The target was a SnoaL-like domain-containing protein from Burkholderia.

Target sequence: MDREQRDEASRRWIQAAAQTPEAQALIALGWQVVSPYGYSHASGWTIERCKIDGEWRTLLWKGLHIYDRFPDPEAAATHHADLTLDRS

Starting antibody Fv, with each chain numbered sequentially: VH: EVQLVESGGGVVQPGGSLRLSCVASGFTFSDYGMNWVRQAPGKGLEWVAFVSHGSFFKYYAESVRGRFTISRDDSKNTVFLQMDSLRPEDTAIYYCAKSLGEGGFYAGSAAFDHWGQGTLVTVSS VL: QSALTQPASVSGSPGQSITISCTGTTSDVEYLDFVSWYQQHPGKAPKAIIFDVSKRPSGISNRFSGSKFGNTASLTISGLQAEDEADYYCAALGSSRRLLFGGGTKVTVL

Modelled complex:
């Protein structure tokens, strides 16, 4: 698969992933889907989730550093929103 | 049974290039992140590079950033490492390693549940 | 690049317990809650023995256990056996989504 075909497949996959209920909840909170397991926000924060041994784990990143763990991406995004409301 | 088989190692002069391949079987290759980890003779392990599910993200050790490129071809169950501008300190056995968790890079990625046998890269004059 | 410090060697007699430490020593080490441990016999590829601090992959003896306190993770091998003689590495997540290995510990069975 050449570079152009790979890039198009990635765009299609992200668009499909954005249709999930979890992704829609995050989008409503201002996040963008950037991978099956990742979301980004204009503030420079990111959410990454992973499935290990059948269990999901969620990390909230402040730039290049881990901010904290959360049960799921919506909890992380809600906490981030609380932080930004305090500052705006 | 999960199997990872590296190939493409060899002897090359400083400034040269090599391309490593790792063919995977025994699991749904496209669901997992893949890694390269190297070990210089008589030395410890050093993580080199990661490519996520779908190639959405690629991460590199600072020592190789800008010189090495990781990629994957899910239709061939293969992960690659293109090594350019090779230096003597790149001399090592290079292992292909499967991330334990599905998908992208995550904190548990330090868990590499399956490793290949390694392929030797020697960079010398 | 070793932001994780391990002792160079640890030894013990058959049947004893030994512990290998893995300490974060730079700001590049972000999180030990995901620390993993690898065993490597001479001439062989590494094998995962612990992940998520204390969980064992299928097929790994319960003689291997992991724990964490503060900025130090520990691997304990109880009931030490000759086959446990190997090099052991910890790994953890560093900044910028880089993975870090400790320098390795040679375990000798006396």

All structures and binding effects here are model predictions, and experiments might show otherwise.

The first design combined heavy F56->I, G101->D and G103->T. F56 had rested against target S10, W13, I14, S35 and P36, while the glycines grazed target K51, I52 and Y37. The binder was predicted to be far looser than the starting parent sequence. No reliable pose emerged to show which substitution was responsible.

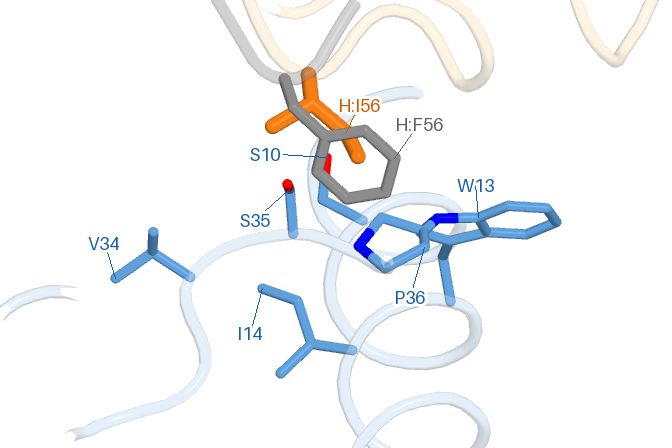
Heavy F56->I, with the old side chain gray, the new one orange, and target residues including W13, I14 and P36 blue. Here and below, any dashes link polar atoms that lie close in one sampled model; the description keeps to bonds found in a majority of the models.

Heavy G103->R, G104->F and G108->A replaced CDR-H3 glycines that had lightly brushed target Y37, E48 and I52. In this binder, they sharply reduced predicted binding. The complex could not be modelled with confidence, perhaps because the loop lacked room for the side chains.

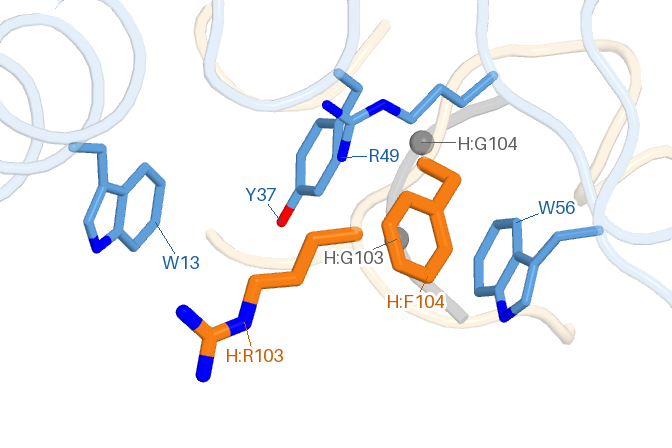
Heavy G104->F and G103->R near target Y37, R49 and W56.

Next came heavy F105->I, Y106->F and A111->Y. The backbones of F105 and Y106 had hydrogen-bonded to target E48, Y106 also lay against target C50 and I52, and A111 had no steady partner. Against the target, this form was predicted to perform better, and it became the parent sequence. Both backbone bonds survived, and heavy A107 added another. I105 settled against target G38 and E48, while Y111 covered target I52, which F106 had left. The redistributed packing may explain the joint gain.

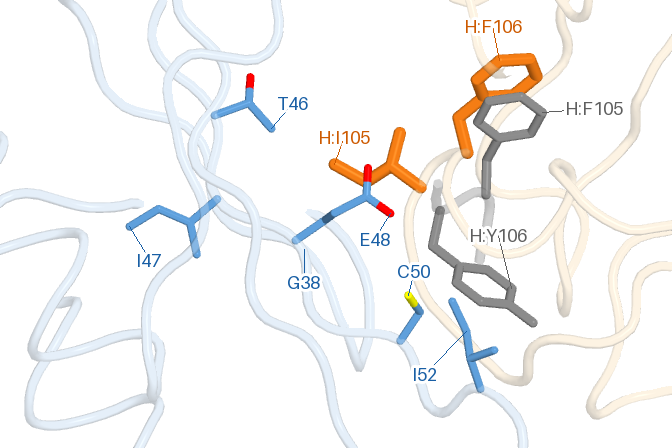
Heavy Y106->F and F105->I beside target G38, E48, C50 and I52.

Heavy H53->V, E102->D and G104->K altered a histidine touching target Y37 and residues paired through their backbones with target K51 and R49, respectively. Computed binding was far looser than for the parent sequence. No dependable pose resulted, so disruption of that pairing remained a conjecture.

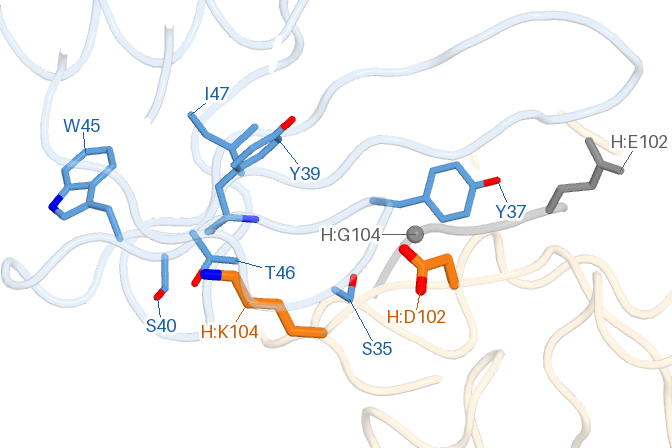
Heavy G104->K and E102->D, laid onto the earlier design's pose, near target S35, Y37 and I47.

Heavy E102->D was also combined with heavy F57->P and A107->F. F57 had touched target S35, and the A107 backbone had bonded to target E48. These substitutions greatly reduced predicted binding and left the pose uncertain. Proline may have distorted CDR-H2, or phenylalanine crowded CDR-H3.

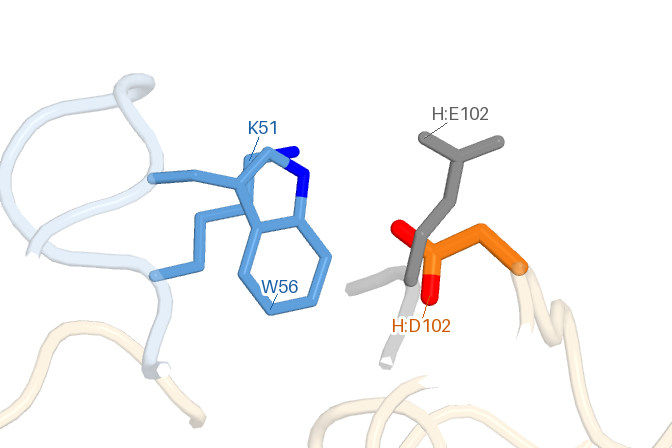
Heavy E102->D beside target K51 and W56.

Of the residues changed by heavy S55->G, heavy L100->Y and light P57->L, only L100 had even skimmed the target, at K51 and I52. This form was predicted to outperform the parent sequence and replaced it. Y100 lay against target I52 and D53, and heavy E102 gained a hydrogen bond to target Y37. The ring's longer reach was a plausible cause, although it was never tested alone.

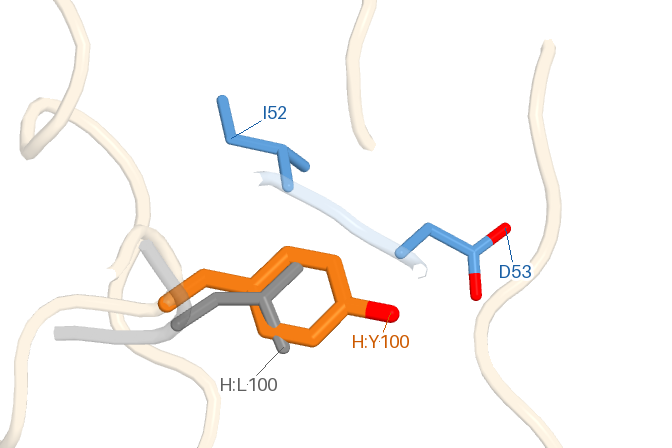
Heavy L100->Y beside target I52 and D53.

Light D52->A changed an aspartate that had formed a salt bridge with target R57. The binder was expected to be much looser than the parent sequence. Alanine scarcely reached the arginine, suggesting that the charge pair was an important anchor.

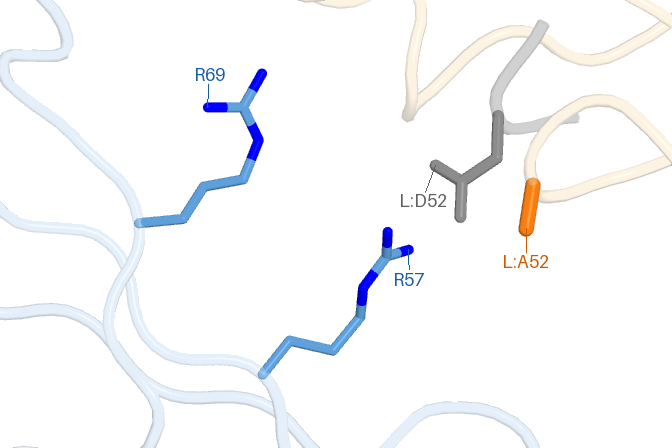
Light D52->A with target R57 and R69.

Heavy D31->E, F57->L and F106->Q followed. D31 had grazed target W13 and Y37, F57 had leaned on target V34, and the F106 backbone had bonded to target E48. In this binder, the combination strongly reduced modelled binding. Q106 hydrogen-bonded to the target backbone at E48 and L59, but heavy I105 lost its G38 packing and E48 bond, and L57 left V34. The new bonds apparently could not repay those losses.

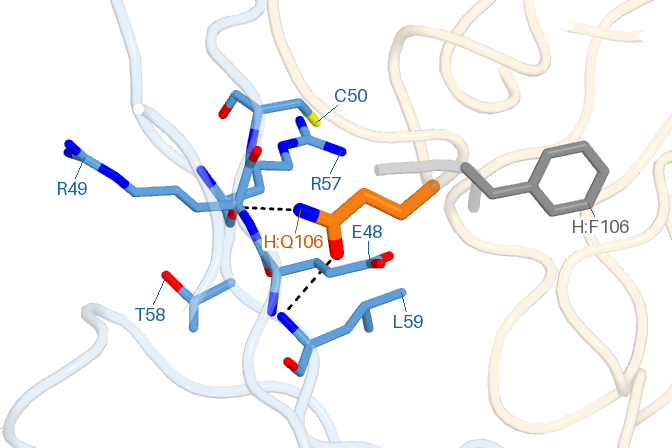
Heavy F106->Q among target E48, C50 and L59.

Light Y31->D replaced a tyrosine that had covered target H65 and I66 and bonded to the I66 backbone. This form was predicted to perform on a par with the parent sequence, which was retained. The aspartate formed a salt bridge with target R69, and light E30 took over the I66 contacts, probably an even exchange.

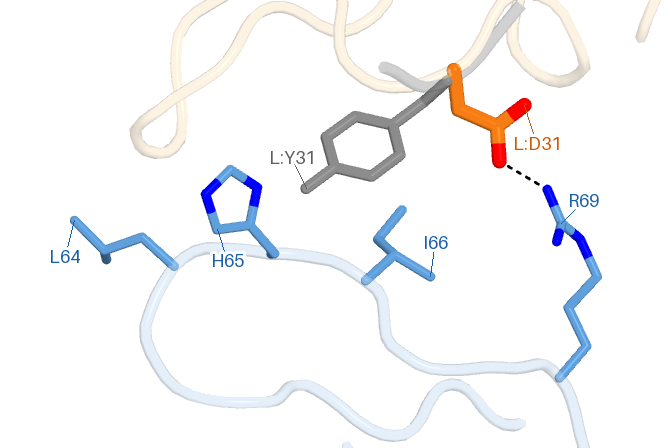
Light Y31->D near target H65, I66 and R69.

Heavy Y100->R, G104->P and Y111->K changed both tyrosines lying on target I52 and the glycine paired with the backbone of target R49. Predicted binding was far looser than for the parent sequence, with no trustworthy pose. Charges may have suited the nonpolar I52 poorly, and proline, which lacks an amide hydrogen, may have upset the pairing.

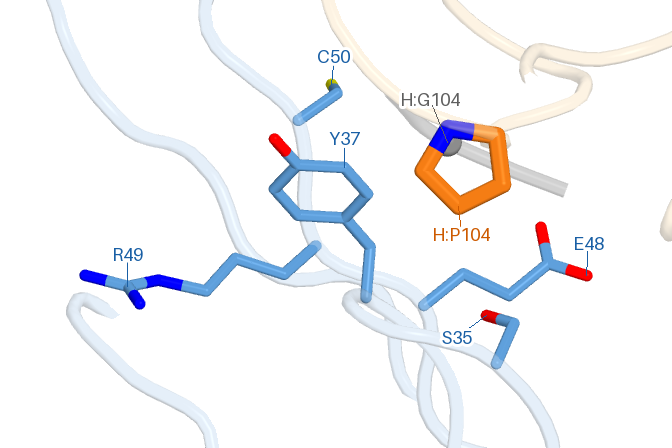
Heavy G104->P near target Y37, E48 and R49.

Light L32->E altered a CDR-L1 residue with no lasting target contact. The substitution boosted predicted binding and entered the parent sequence. The glutamate found no steady partner either, although heavy S30 now met target W13 and heavy H53 packed against target S35. These distant changes did not readily explain the gain.

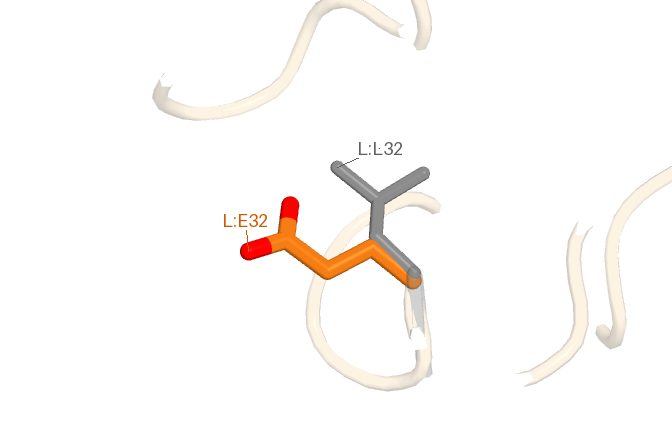
Light L32->E, with no target residue close enough to draw.

Heavy G101->W and G108->A were joined with light R97->S. G101 had brushed target K51 and I52, the G108 backbone had bonded to target E48, and R97 had lain along target W61 and L64. This form was computed to perform far worse than the parent sequence. W101 reached target C50, I52 and R57, and S97 bonded to the L64 backbone. However, the bond from position 108 vanished, as did those from heavy D31 and E102 to target Y37, which may have outweighed the new packing.

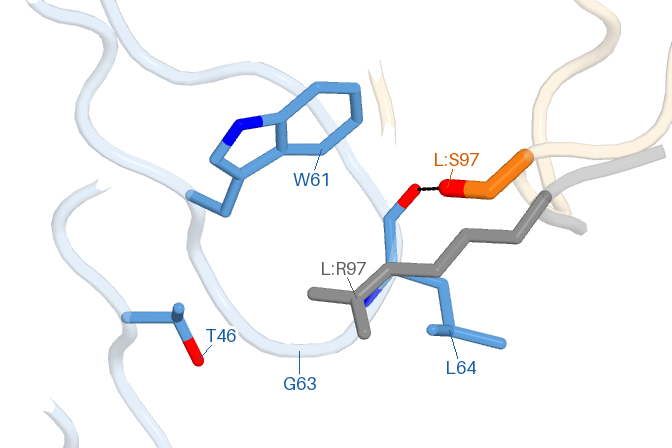
Light R97->S beside target W61, G63 and L64.

Heavy E102->H replaced a glutamate hydrogen-bonded to target Y37 and, backbone to backbone, to target K51. The binder was predicted to be looser than the parent sequence. Histidine kept both bonds, but heavy S30 lost its contact with target W13, and heavy D31 and H53 their bonds to target Y37 and S35. The ring may have unsettled this neighboring patch.

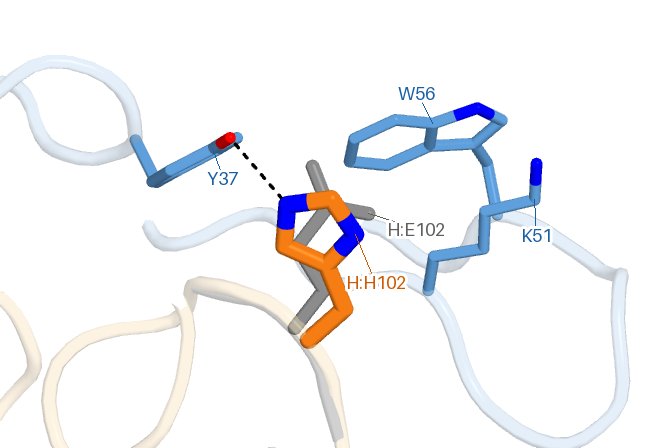
Heavy E102->H with target Y37, K51 and W56.

Heavy Y100->E, G104->S and F106->W changed residues that had engaged target I52 and D53, the target R49 backbone and target E48, respectively. Together they reduced predicted binding. W106 gained packing against target E48 and W61, but E100 sat near the like-charged D53, and the R49 pairing disappeared along with the bonds from heavy A107 and G108 to E48. Repulsion and lost backbone bonding were both plausible causes.

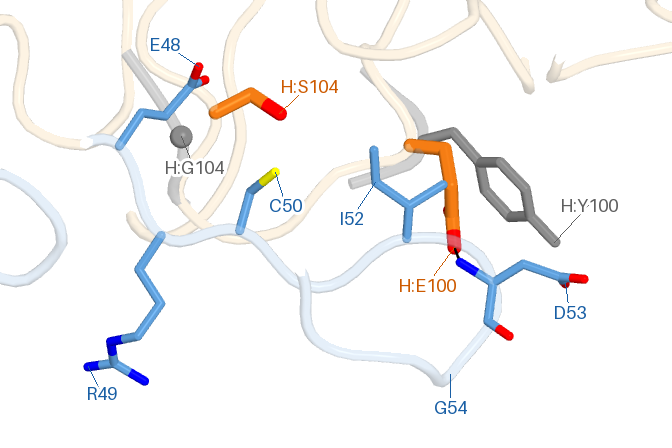
Heavy Y100->E and G104->S near target E48, R49, I52 and D53.

Light D52->S put a hydroxyl in place of the carboxylate paired with target R57. Against the target, this form was predicted to fare far worse than the parent sequence. Serine, like alanine, hardly met the arginine, suggesting that a small polar group could not stand in for the charge.

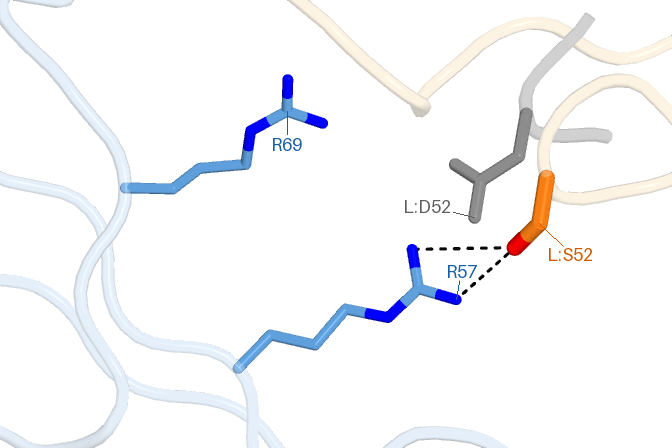
Light D52->S with target R57 and R69.

Heavy E102->Y again changed the partner of target Y37 and K51. Modelled binding was looser than for the parent sequence. Tyrosine preserved the hydrogen bonds and added packing against target K51 and W56, yet heavy D31 lost its bond to Y37. As with histidine, a ring here seemed to disturb nearby contacts.

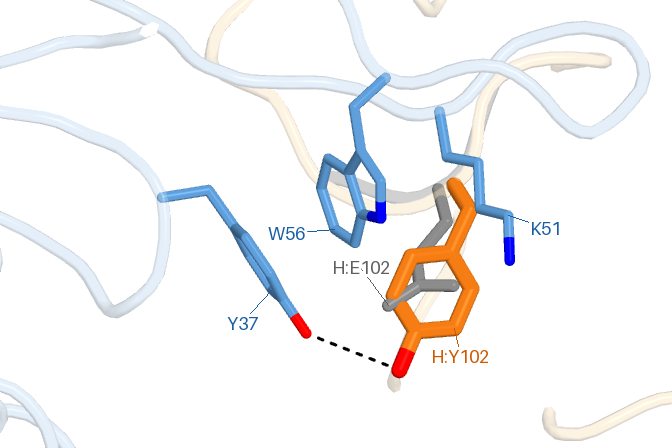
Heavy E102->Y with target Y37, K51 and W56.

Heavy F56->Q replaced the ring lodged between target helix residues S10, W13 and I14 and target S35 and P36. In this binder, it reduced predicted binding. Glutamine hydrogen-bonded to the backbone of target V34 but gave up that packing, probably a poor trade in a largely nonpolar site.

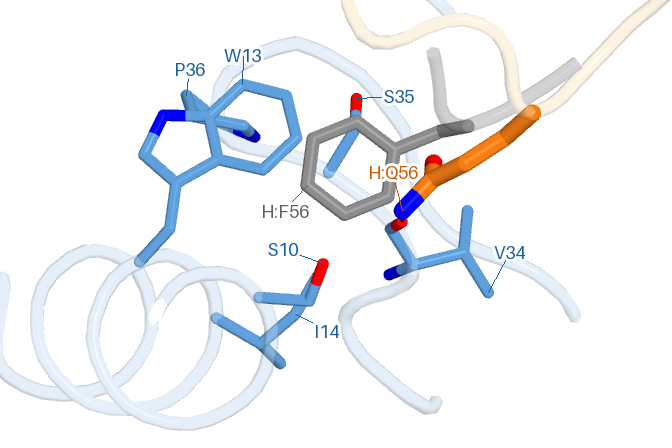
Heavy F56->Q among target W13, I14, V34 and P36.

The best design overall carried heavy S55->G, L100->Y, F105->I, Y106->F and A111->Y with light L32->E and P57->L. It was predicted to bind far better than the starting antibody, through a confidently modelled interface.

Final sequence: VH: EVQLVESGGGVVQPGGSLRLSCVASGFTFSDYGMNWVRQAPGKGLEWVAFVSHGGFFKYYAESVRGRFTISRDDSKNTVFLQMDSLRPEDTAIYYCAKSYGEGGIFAGSAYFDHWGQGTLVTVSS VL: QSALTQPASVSGSPGQSITISCTGTTSDVEYEDFVSWYQQHPGKAPKAIIFDVSKRLSGISNRFSGSKFGNTASLTISGLQAEDEADYYCAALGSSRRLLFGGGTKVTVL

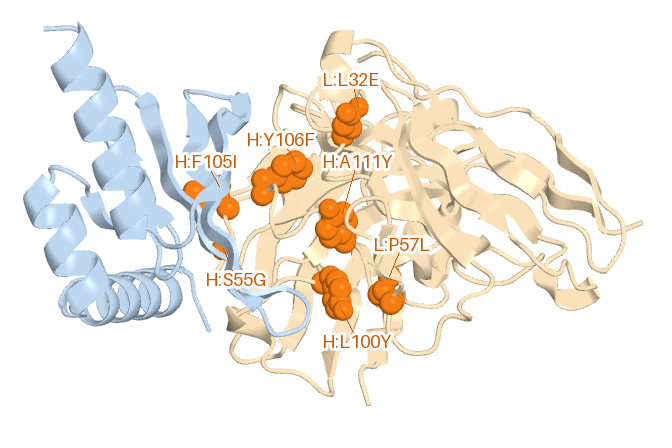
The final complex, with the target pale blue, the binder pale orange and side chains that differ from the start as orange spheres.

The predictions favored a heavy CDR-H3 whose backbone bonded to target E48, R49 and K51. Around it, they favored isoleucine at heavy 105 and tyrosines at heavy 100 and 111 over target I52, although these arrived within combined substitutions. Single substitutions supported aspartate at light 52 opposite target R57, phenylalanine at heavy 56 against the target helix, glutamate at heavy 102 beside target Y37 and, for unclear reasons, glutamate at light 32. Light 31 accepted either tyrosine or aspartate.

The predictions disfavored neutralizing light 52, making heavy 56 polar or placing a ring at heavy 102. Every design that replaced heavy G101, G103, G104 or G108 also lost ground, though none isolated a single glycine. Added side-chain contacts did not appear to compensate when the loop's backbone hydrogen bonds were lost.